Student: The target is endoribonuclease YbeY, with this sequence: MREIFINPGRYEINVAALERLVDGILTCEGAPSKLRIEITYTDDSYIKKLNSRYLGRNYPTDCMCFILPDEARNREIADIYISYDRAVEQAKTRKETLDFELAILTAHGVLHAVGYGDDKLIEEKQEDYANRFFSTRTP

The starting antibody Fv, numbered sequentially along each chain, is: VH: QVQLQQSGAELARPGASVKLSCKASGYTFTADTIQWLKQRPGQGLEWIGAIQPILGITKFTQKFKDKATLTADKSSTTAYMQLSSLASEDSAVYYCARRLGILGTRQYWGQGTTLTVSS VL: QAVVTQESALTTSPGETVTLTCRSSTGAVTTDNYANWVQEKPDHLFTGLIGGTSNRAPGVPARFSGSLIGDKAALIITGAQTEDEAIYFCALFYSLVYVFGGGTKLTVL

Predicted starting complex, target first:
């Protein structure tokens, strides 16, 4: 069974709904059962530091993903960082709930972890998955 | 568009070392893995190993762990494979291929580098 | 080390459905083996088709599909076309490394 670990940090995060979303995406995309997914919600300042340290970029980004080996368990770990600040900004701009925008960014990060690039396909899939699996979206 | 350009053909003597390069252009994710493969004439593919270029994490098939060394330069988006203690059985075409994410679905292959080891 | 076994050659005709299989020496192939399929066309032109057992790469024709059938991974070509004549490699993931099969030469007559 996949291990899904969501670290909400200091934020109010619907962990159960996001776990269902992540599991739904991984099942539809054919992810291995031994995969461990770690998702950390953080701020633009911290993600900017990661972006600068690992990619040499001096600006924030919505998410970052690293694929790490777990040699003790012969599996991979997808280590995903999501900017809560970007979700707040996008929720205001798009006039959507914060919970749904977090679901969109979470789906975006998971789709990167499975192998999607930044193009129209990932944007279409993240929307489709959030609509399908994120049961707390309400008008 | 992701594209991989490999270095040109190499001719080497037994016992020498060679360093092959694989330059990625276009788009780079933190979830990228660069894998290396060997194909001898009339034979299938052998998976040598892979490097996660951002963190430098490497893995090798047991056969190649003392033969190959993988490195990467993030600023030039170039991966390298050094082959040591060359012998005639190392004569082959060597490919790099970029795998995106955990599933290996999206693979982009270089054109191959021919290595000839002659006595 | 694990051995991955494929049919050495298969022949089909345009419009027919053909199934290529991929067997593991260690037991049943599961989604934990990340089965992927790569096509080699003349002049060493390699194209990734399927990863994660069944995930089709962007731009790969819909006639290509991947699945698990019995204890094996399978590449299914529904309605084969003459341009599908190629060598098809399966690769399976074991303990953080990949092992390739010997490849299946598909002839489309």
């Amino acid at each position: 069974m996949r291990e899904i670990f969501i670290n909400p940090g200091r934020y109010e995060i619907n962990v159960a709904a996001l776990e269902r979303l992540v599991d739904g995406i991984l099942t539809c995309e054919g992810a291995p059962s031994k995969l461990r997914i770690e998702i950390t919600y953080t701020d633009d300042s911290y993600i900017k530091k990661l972006n600068s340290r690992y990619l040499g970029r001096n600006y924030p980004t919505d998410c970052m993903c690293f694929i790490l080996p777990d040699e003790a368990r012969n599996r991979e770990i997808a280590d995903i960082y999501i900017s809560y600040d970007r979700a707040v900004e996008q929720a205001k701009t798009r006039k959507e709930t914060l919970d749904f925008e977090l679901a969109i960014l979470t789906a975006h990060g998971v789709l990167h972890a499975v192998g999607y690039g930044d193009d129209k396909l990932i944007e279409e899939k993240q929307e489709d998955y959030a609509n399908r699996f994120f049961s707390t979206r309400t008008p | 568009q992701v594209q991989l350009q490999q270095s040109g053909a190499e001719l080497a003597r037994p016992g020498a070392s060679v360093k092959l390069s694989c330059k990625a252009s276009g788009y780079t994710f933190t979830a990228d893995t660069i894998q290396w493969l060997k194909q001898r004439p009339g034979q299938g593919l052998e998976w040598i190993g892979a490097i996660q270029p951002i963190l430098g994490i490497t893995k090798f098939t047991q056969k190649f762990k003392d033969k190959a060394t993988l490195t990467a330069d993030k600023s030039s988006t170039t991966a390298y494979m050094q082959l040591s203690s060359l012998a005639s059985e190392d004569s082959a075409v060597y490919y790099c291929a970029r795998r995106l994410g955990i599933l290996g679905t999206r693979q982009y292959w270089g054109q191959g580098t021919t290595l000839t080891v002659s006595s | 080390q694990a051995v991955v076994t494929q049919e050495s050659a298969l022949t089909t005709s345009p419009g027919e459905t053909v199934t290529l299989t991929c067997r593991s020496s260690t037991g049943a192939v599961t989604t934990d083996n990340y089965a992927n399929w790569v096509q080699e066309k003349p002049d060493h032109l390699f194209t990734g088709l399927i990863g994660g057992t069944s995930n089709r790469a962007p731009g790969v024709p819909a006639r290509f599909s991947g699945s698990l059938i019995g204890d094996k991974a399978a590449l299914i070509i529904t309605g084969a076309q003459t341009e599908d004549e190629a060598i098809y490699f399966c690769a399976l993931f074991y303990s953080l490394v990949y092992v390739f099969g010997g490849g299946t030469k598909l002839t489309v007559l």

Tutor: Every structure and binding outcome here comes from computation, with no experimental measurement behind it.

Student: What do heavy-chain I102Y and light-chain D32E do?

Tutor: They are predicted to impair binding. Heavy-chain I102 rests against target P32, L35 and I67, while tyrosine reaches further and hydrogen-bonds to the backbone of R36 and A78. Light-chain E32 keeps the aspartate's bonds to target S33 and K34, but light-chain Y34 loses its bond to E76. The added bulk may disturb its neighbors. The starting design remains the parent.

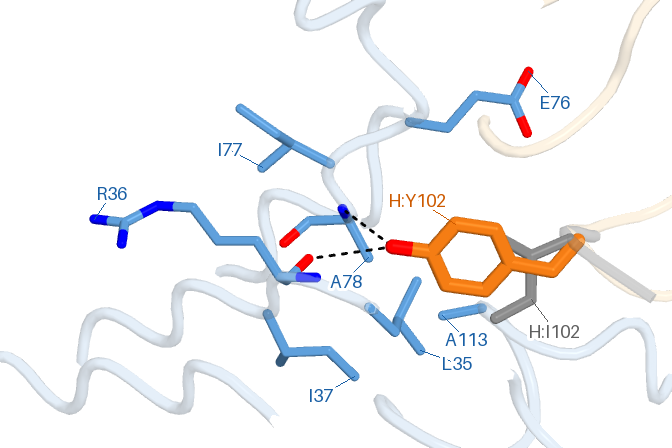
Heavy-chain I102Y, with the old side chain gray, the new one orange, and target residues including L35, R36, E76 and A78 blue. In every panel, a dashed line is a polar contact in that particular model; the discussion ignores those that don't recur across predictions.

Student: How about heavy-chain T30S with light-chain S95N?

Tutor: This pair is predicted to be helpful, and the variant becomes the parent. Heavy-chain S30 gives up contact with target L55 but still touches F66 and bonds to the C65 backbone. Light-chain S95 only rests against target N74, whereas the longer asparagine adds a hydrogen bond. Heavy-chain K74 also gains a bond to the target's Y54 backbone. These new bonds may explain the gain, though neither change is tested alone.

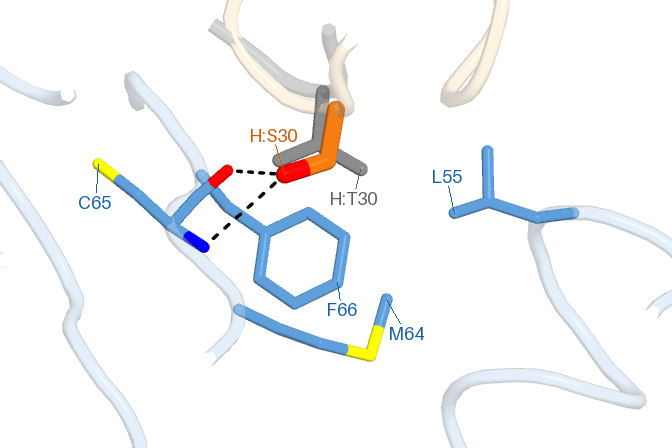
Heavy-chain T30S beside target L55, M64, C65 and F66.

Student: And heavy-chain L103S with light-chain L96G?

Tutor: They are predicted to be very harmful. Heavy-chain L103 lies against target V114 and bonds to its backbone, while serine offers only a hydrogen bond. Light-chain L96 leans on target E71 and R75, where glycine makes no steady contact. Both changes strip away nonpolar packing, which is the likely cost.

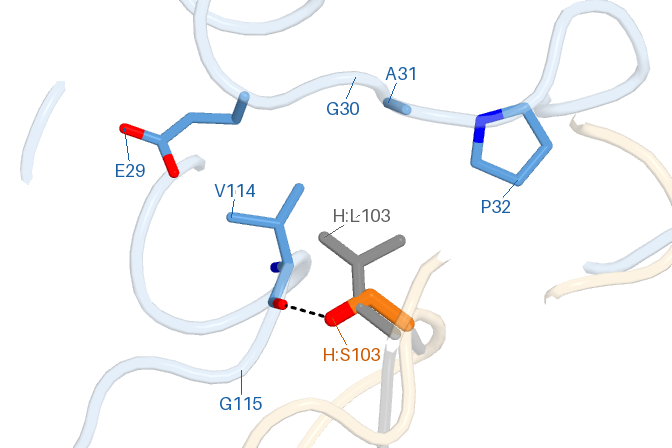
Heavy-chain L103S near target E29, A31 and V114.

Student: What if light-chain L96G comes with heavy-chain Q52N instead?

Tutor: That is predicted to impair binding, though less severely. The leucine's contacts with target E71 and R75 vanish again. Heavy-chain Q52 bonds to the target's I67 backbone, and asparagine seems too short to do so. Light-chain N55 also loses its bond to target E29. The milder result hints that heavy-chain L103S contributes to the previous loss.

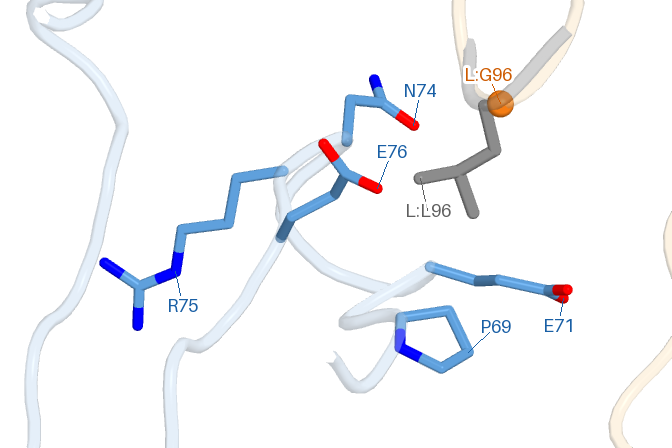
Light-chain L96G near target E71, N74 and R75.

Student: What happens with heavy-chain I102R and light-chain T31I?

Tutor: Binding is predicted to be greatly impaired. The arginine forms a salt bridge with target E76 but abandons the isoleucine's contacts with L35 and I67, and heavy-chain Q52 loses its bond to I67. Light-chain position 31 only grazes the target either way. A new charge pair apparently cannot replace that hydrophobic fit.

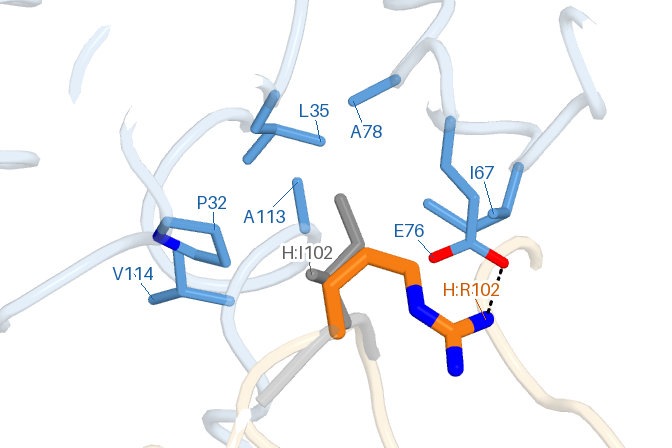
Heavy-chain I102R among target L35, I67, E76 and A113.

Student: How do heavy-chain L100D and light-chain G52S fare?

Tutor: They are predicted to improve binding, and both pass into the parent. The local contacts do not explain why: heavy-chain L100 touches target G115, the aspartate hardly does, and light-chain position 52 only brushes target G30 before and after. Elsewhere the fit shifts. Heavy-chain F29 trades target G117 and D118 for C65, heavy-chain A31 also reaches C65, and heavy-chain S30 meets target L55, while heavy-chain K74 loses its bond to Y54. The benefit may be indirect.

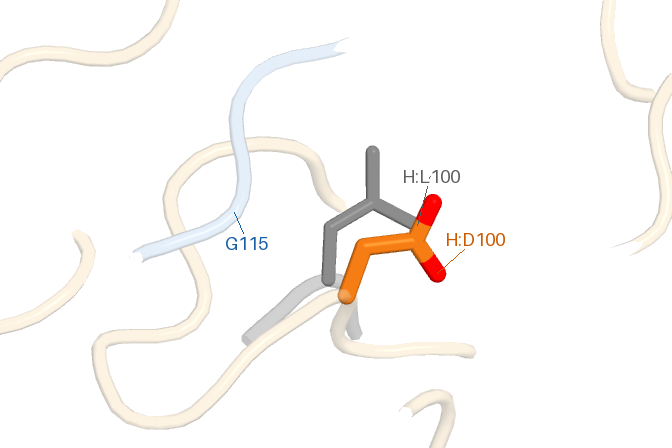
Heavy-chain L100D beside target G115.

Student: What about heavy-chain L103S with light-chain F93W?

Tutor: This variant is predicted to be very harmful. In this parent, heavy-chain L103 nestles against target E29, A31 and V114, and serine is left with just a bond to the V114 backbone. Light-chain position 93 touches target E76 with either ring. A new salt bridge from heavy-chain R99 to E76 does not compensate, and the missing leucine is again a likely cause.

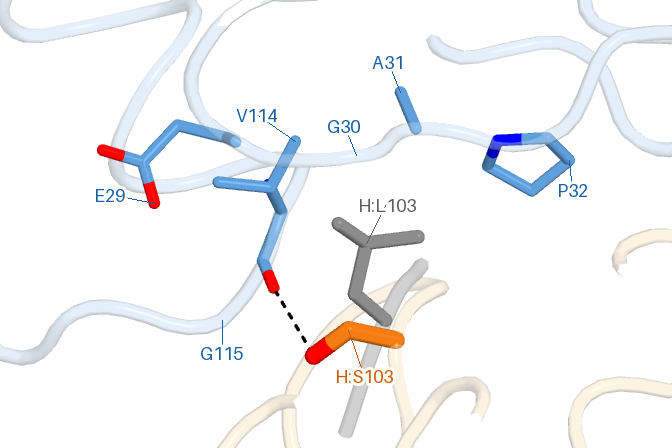
Heavy-chain L103S with target E29, A31, P32 and V114.

Student: And heavy-chain F29M with light-chain L96D?

Tutor: Together they are predicted to impair binding severely. Heavy-chain F29 sits against target C65 and H112, and light-chain L96 against E71, N74 and R75. Neither replacement holds a steady contact. Flexible methionine may be a poor substitute for a flat ring, and aspartate may be repelled by target E71.

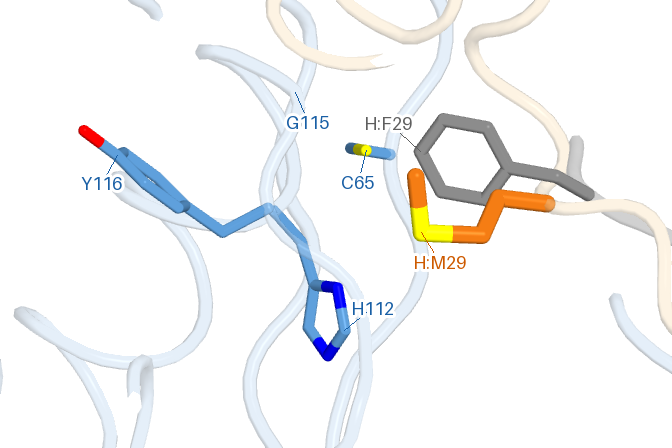
Heavy-chain F29M near target C65 and H112.

Student: What do L55I and L103N, both heavy-chain changes, do?

Tutor: They are predicted to be harmful. Heavy-chain L55 lies against the target's aromatic Y54 and F66, and isoleucine loses both, suggesting that the position of the branch matters. Heavy-chain N103 keeps the leucine's contact and backbone bond with target V114, but exchanges packing against E29 and A31 for a bond to the E29 backbone. Retaining V114 may be why this variant suffers less than those with serine.

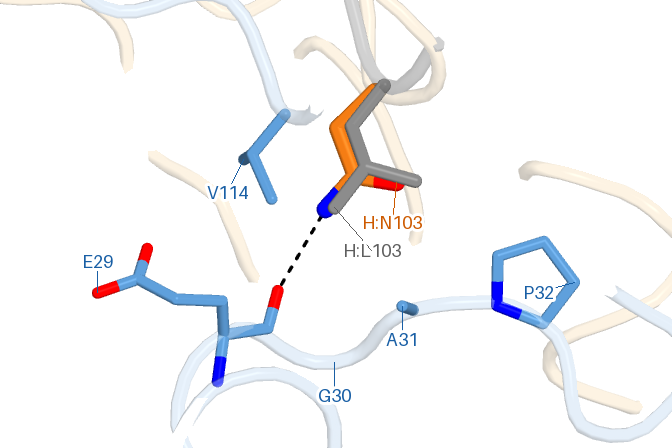
Heavy-chain L103N beside target E29, A31 and V114.

Student: How about D32Y and L96I, both light-chain changes?

Tutor: The prediction is that they greatly impair binding. Light-chain D32 hydrogen-bonds to target S33 and to the backbone of S33 and K34, a job well suited to a small carboxylate. Tyrosine loses those bonds and simply rests on P32. Light-chain I96 keeps target E71 but lets go of N74 and R75. Either loss could matter.

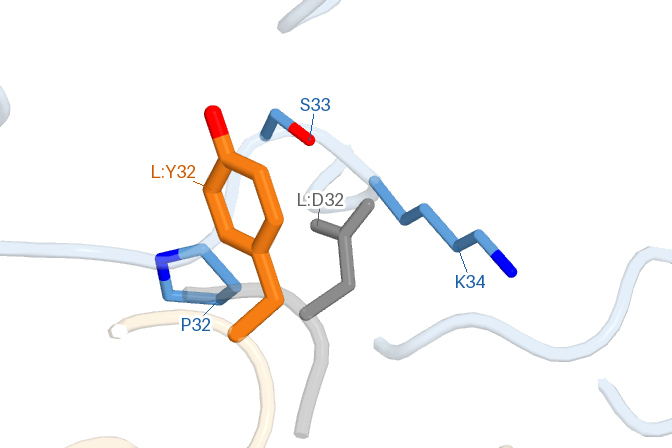
Light-chain D32Y beside target P32, S33 and K34.

Student: What comes of heavy-chain G101Y and I102V?

Tutor: They are predicted to be very harmful, and the complex cannot be modelled with confidence, so the new contacts are unknown. In the parent, heavy-chain G101 skims target I67 and H112 through G115, while heavy-chain I102 meets L35, I67 and E76. There may be no room for tyrosine in place of glycine, but that is a guess.

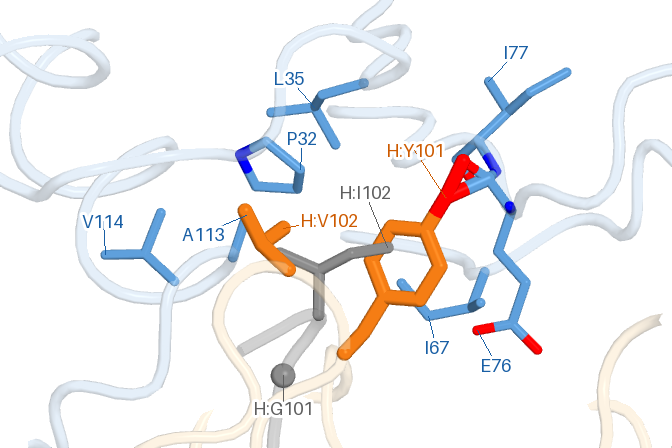
Heavy-chain G101Y and I102V with target L35, I67, A113 and V114.

Student: And heavy-chain I102F with light-chain S52G?

Tutor: That pair is predicted to be harmful. Phenylalanine keeps the isoleucine's contacts with target L35 and I67, leaves E76 and spreads onto A31, P32, A113 and V114. However, heavy-chain L103 loses target A31, and heavy-chain T105 loses its bond to the V114 backbone, so the ring may crowd its own loop. Light-chain position 52 still only brushes target G30, though reverting it could undo some of the earlier gain.

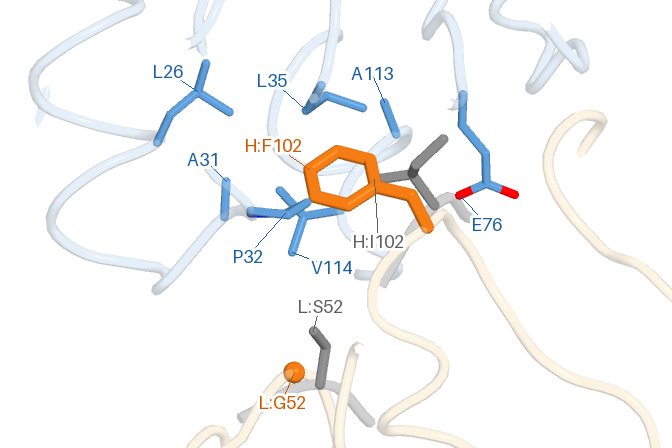
Heavy-chain I102F and light-chain S52G with target A31, P32, L35 and V114.

Student: What about light-chain T53L and F93Y?

Tutor: These are predicted to impair binding. Light-chain position 53 loses a faint contact with target G30, and tyrosine touches E76 as phenylalanine does, which explains little. Further away, heavy-chain F29, S30 and R106 lose contacts with target C65, L55 and G115 respectively, although R106 gains a salt bridge with D119. The Fv may sit a little differently.

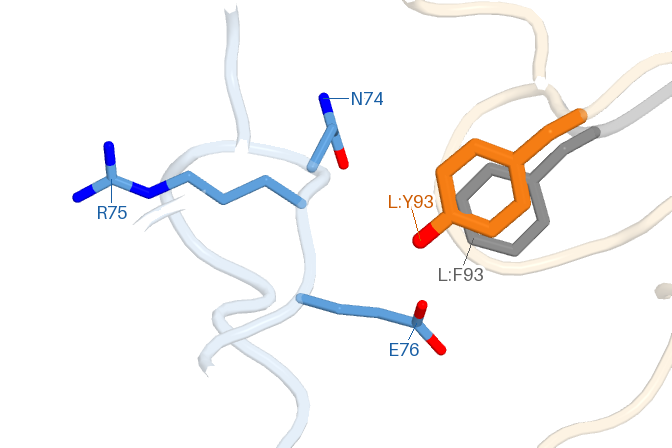
Light-chain F93Y near target N74, R75 and E76.

Student: How does heavy-chain L103G do with light-chain P58N?

Tutor: The combination is predicted to be very harmful. Glycine gives up the leucine's packing against target E29, A31 and V114, along with the backbone bond to V114. Light-chain P58 rests against target Y116 and L121, and asparagine swaps that for a hydrogen bond to D119. Lost packing at both sites probably outweighs the new bond.

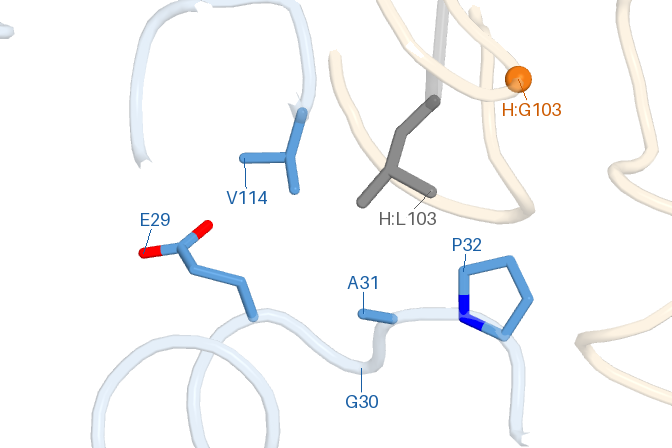
Heavy-chain L103G near target E29, A31 and V114.

Student: And heavy-chain D100Y with heavy-chain R106V?

Tutor: They are predicted to impair binding sharply. Where aspartate hardly meets the target, tyrosine bonds to H112 and touches G115. But valine loses the arginine's bond to the G115 backbone, and heavy-chain Q52 and T105 lose theirs to the backbone of target I67 and V114. Those losses may dominate, though the two changes cannot be separated.

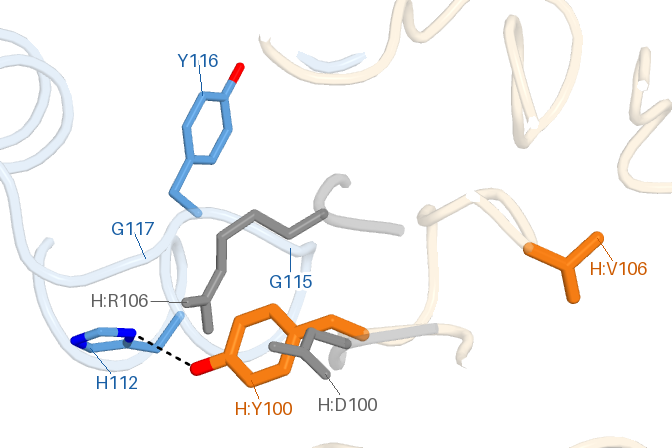
Heavy-chain D100Y and R106V with target H112, G115 and Y116.

Student: Which design is best overall?

Tutor: The parent carrying heavy-chain T30S and L100D with light-chain G52S and S95N. It is predicted to bind far better than the start, and its interface is modelled with confidence. Its sequence is: VH: QVQLQQSGAELARPGASVKLSCKASGYTFSADTIQWLKQRPGQGLEWIGAIQPILGITKFTQKFKDKATLTADKSSTTAYMQLSSLASEDSAVYYCARRDGILGTRQYWGQGTTLTVSS VL: QAVVTQESALTTSPGETVTLTCRSSTGAVTTDNYANWVQEKPDHLFTGLIGSTSNRAPGVPARFSGSLIGDKAALIITGAQTEDEAIYFCALFYNLVYVFGGGTKLTVL

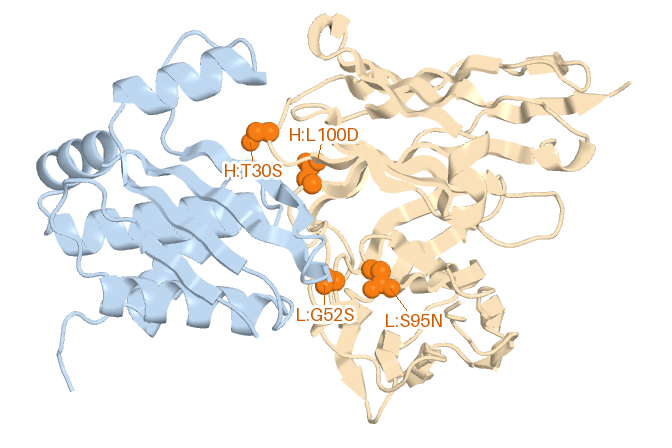
The whole final complex, with the target pale blue, the binder pale orange and side chains that differ from the start as orange spheres.

Student: So what does this target want from a binder?

Tutor: The changes come in pairs, so preferences at single positions are inferences. The predictions favor medium-sized aliphatic side chains in the third heavy-chain loop: I102 against target L35 and I67, and L103 against A31 and V114, with their backbones bonded to A113 and V114. Around them, they favor the ring of heavy-chain F29 against target C65 and H112, heavy-chain L55 against Y54 and F66, light-chain L96 along E71, N74 and R75, and light-chain P58 against Y116 and L121.

The favored polar residues mostly bond to the target's backbone: light-chain D32 at S33 and K34, and heavy-chain S30, Q52 and R106 at C65, I67 and G115. Light-chain N95 adds a bond to target N74. Heavy-chain D100 and light-chain S52 are favored together despite making little contact.

The predictions argue against aromatic residues or arginine at heavy-chain 102, small or polar residues at heavy-chain 103 and, less certainly, bulk at heavy-chain 101. They also disfavor replacing heavy-chain L55 or light-chain L96, even with isoleucine. A new hydrogen bond or salt bridge looks worthwhile only when the central packing and backbone bonds survive.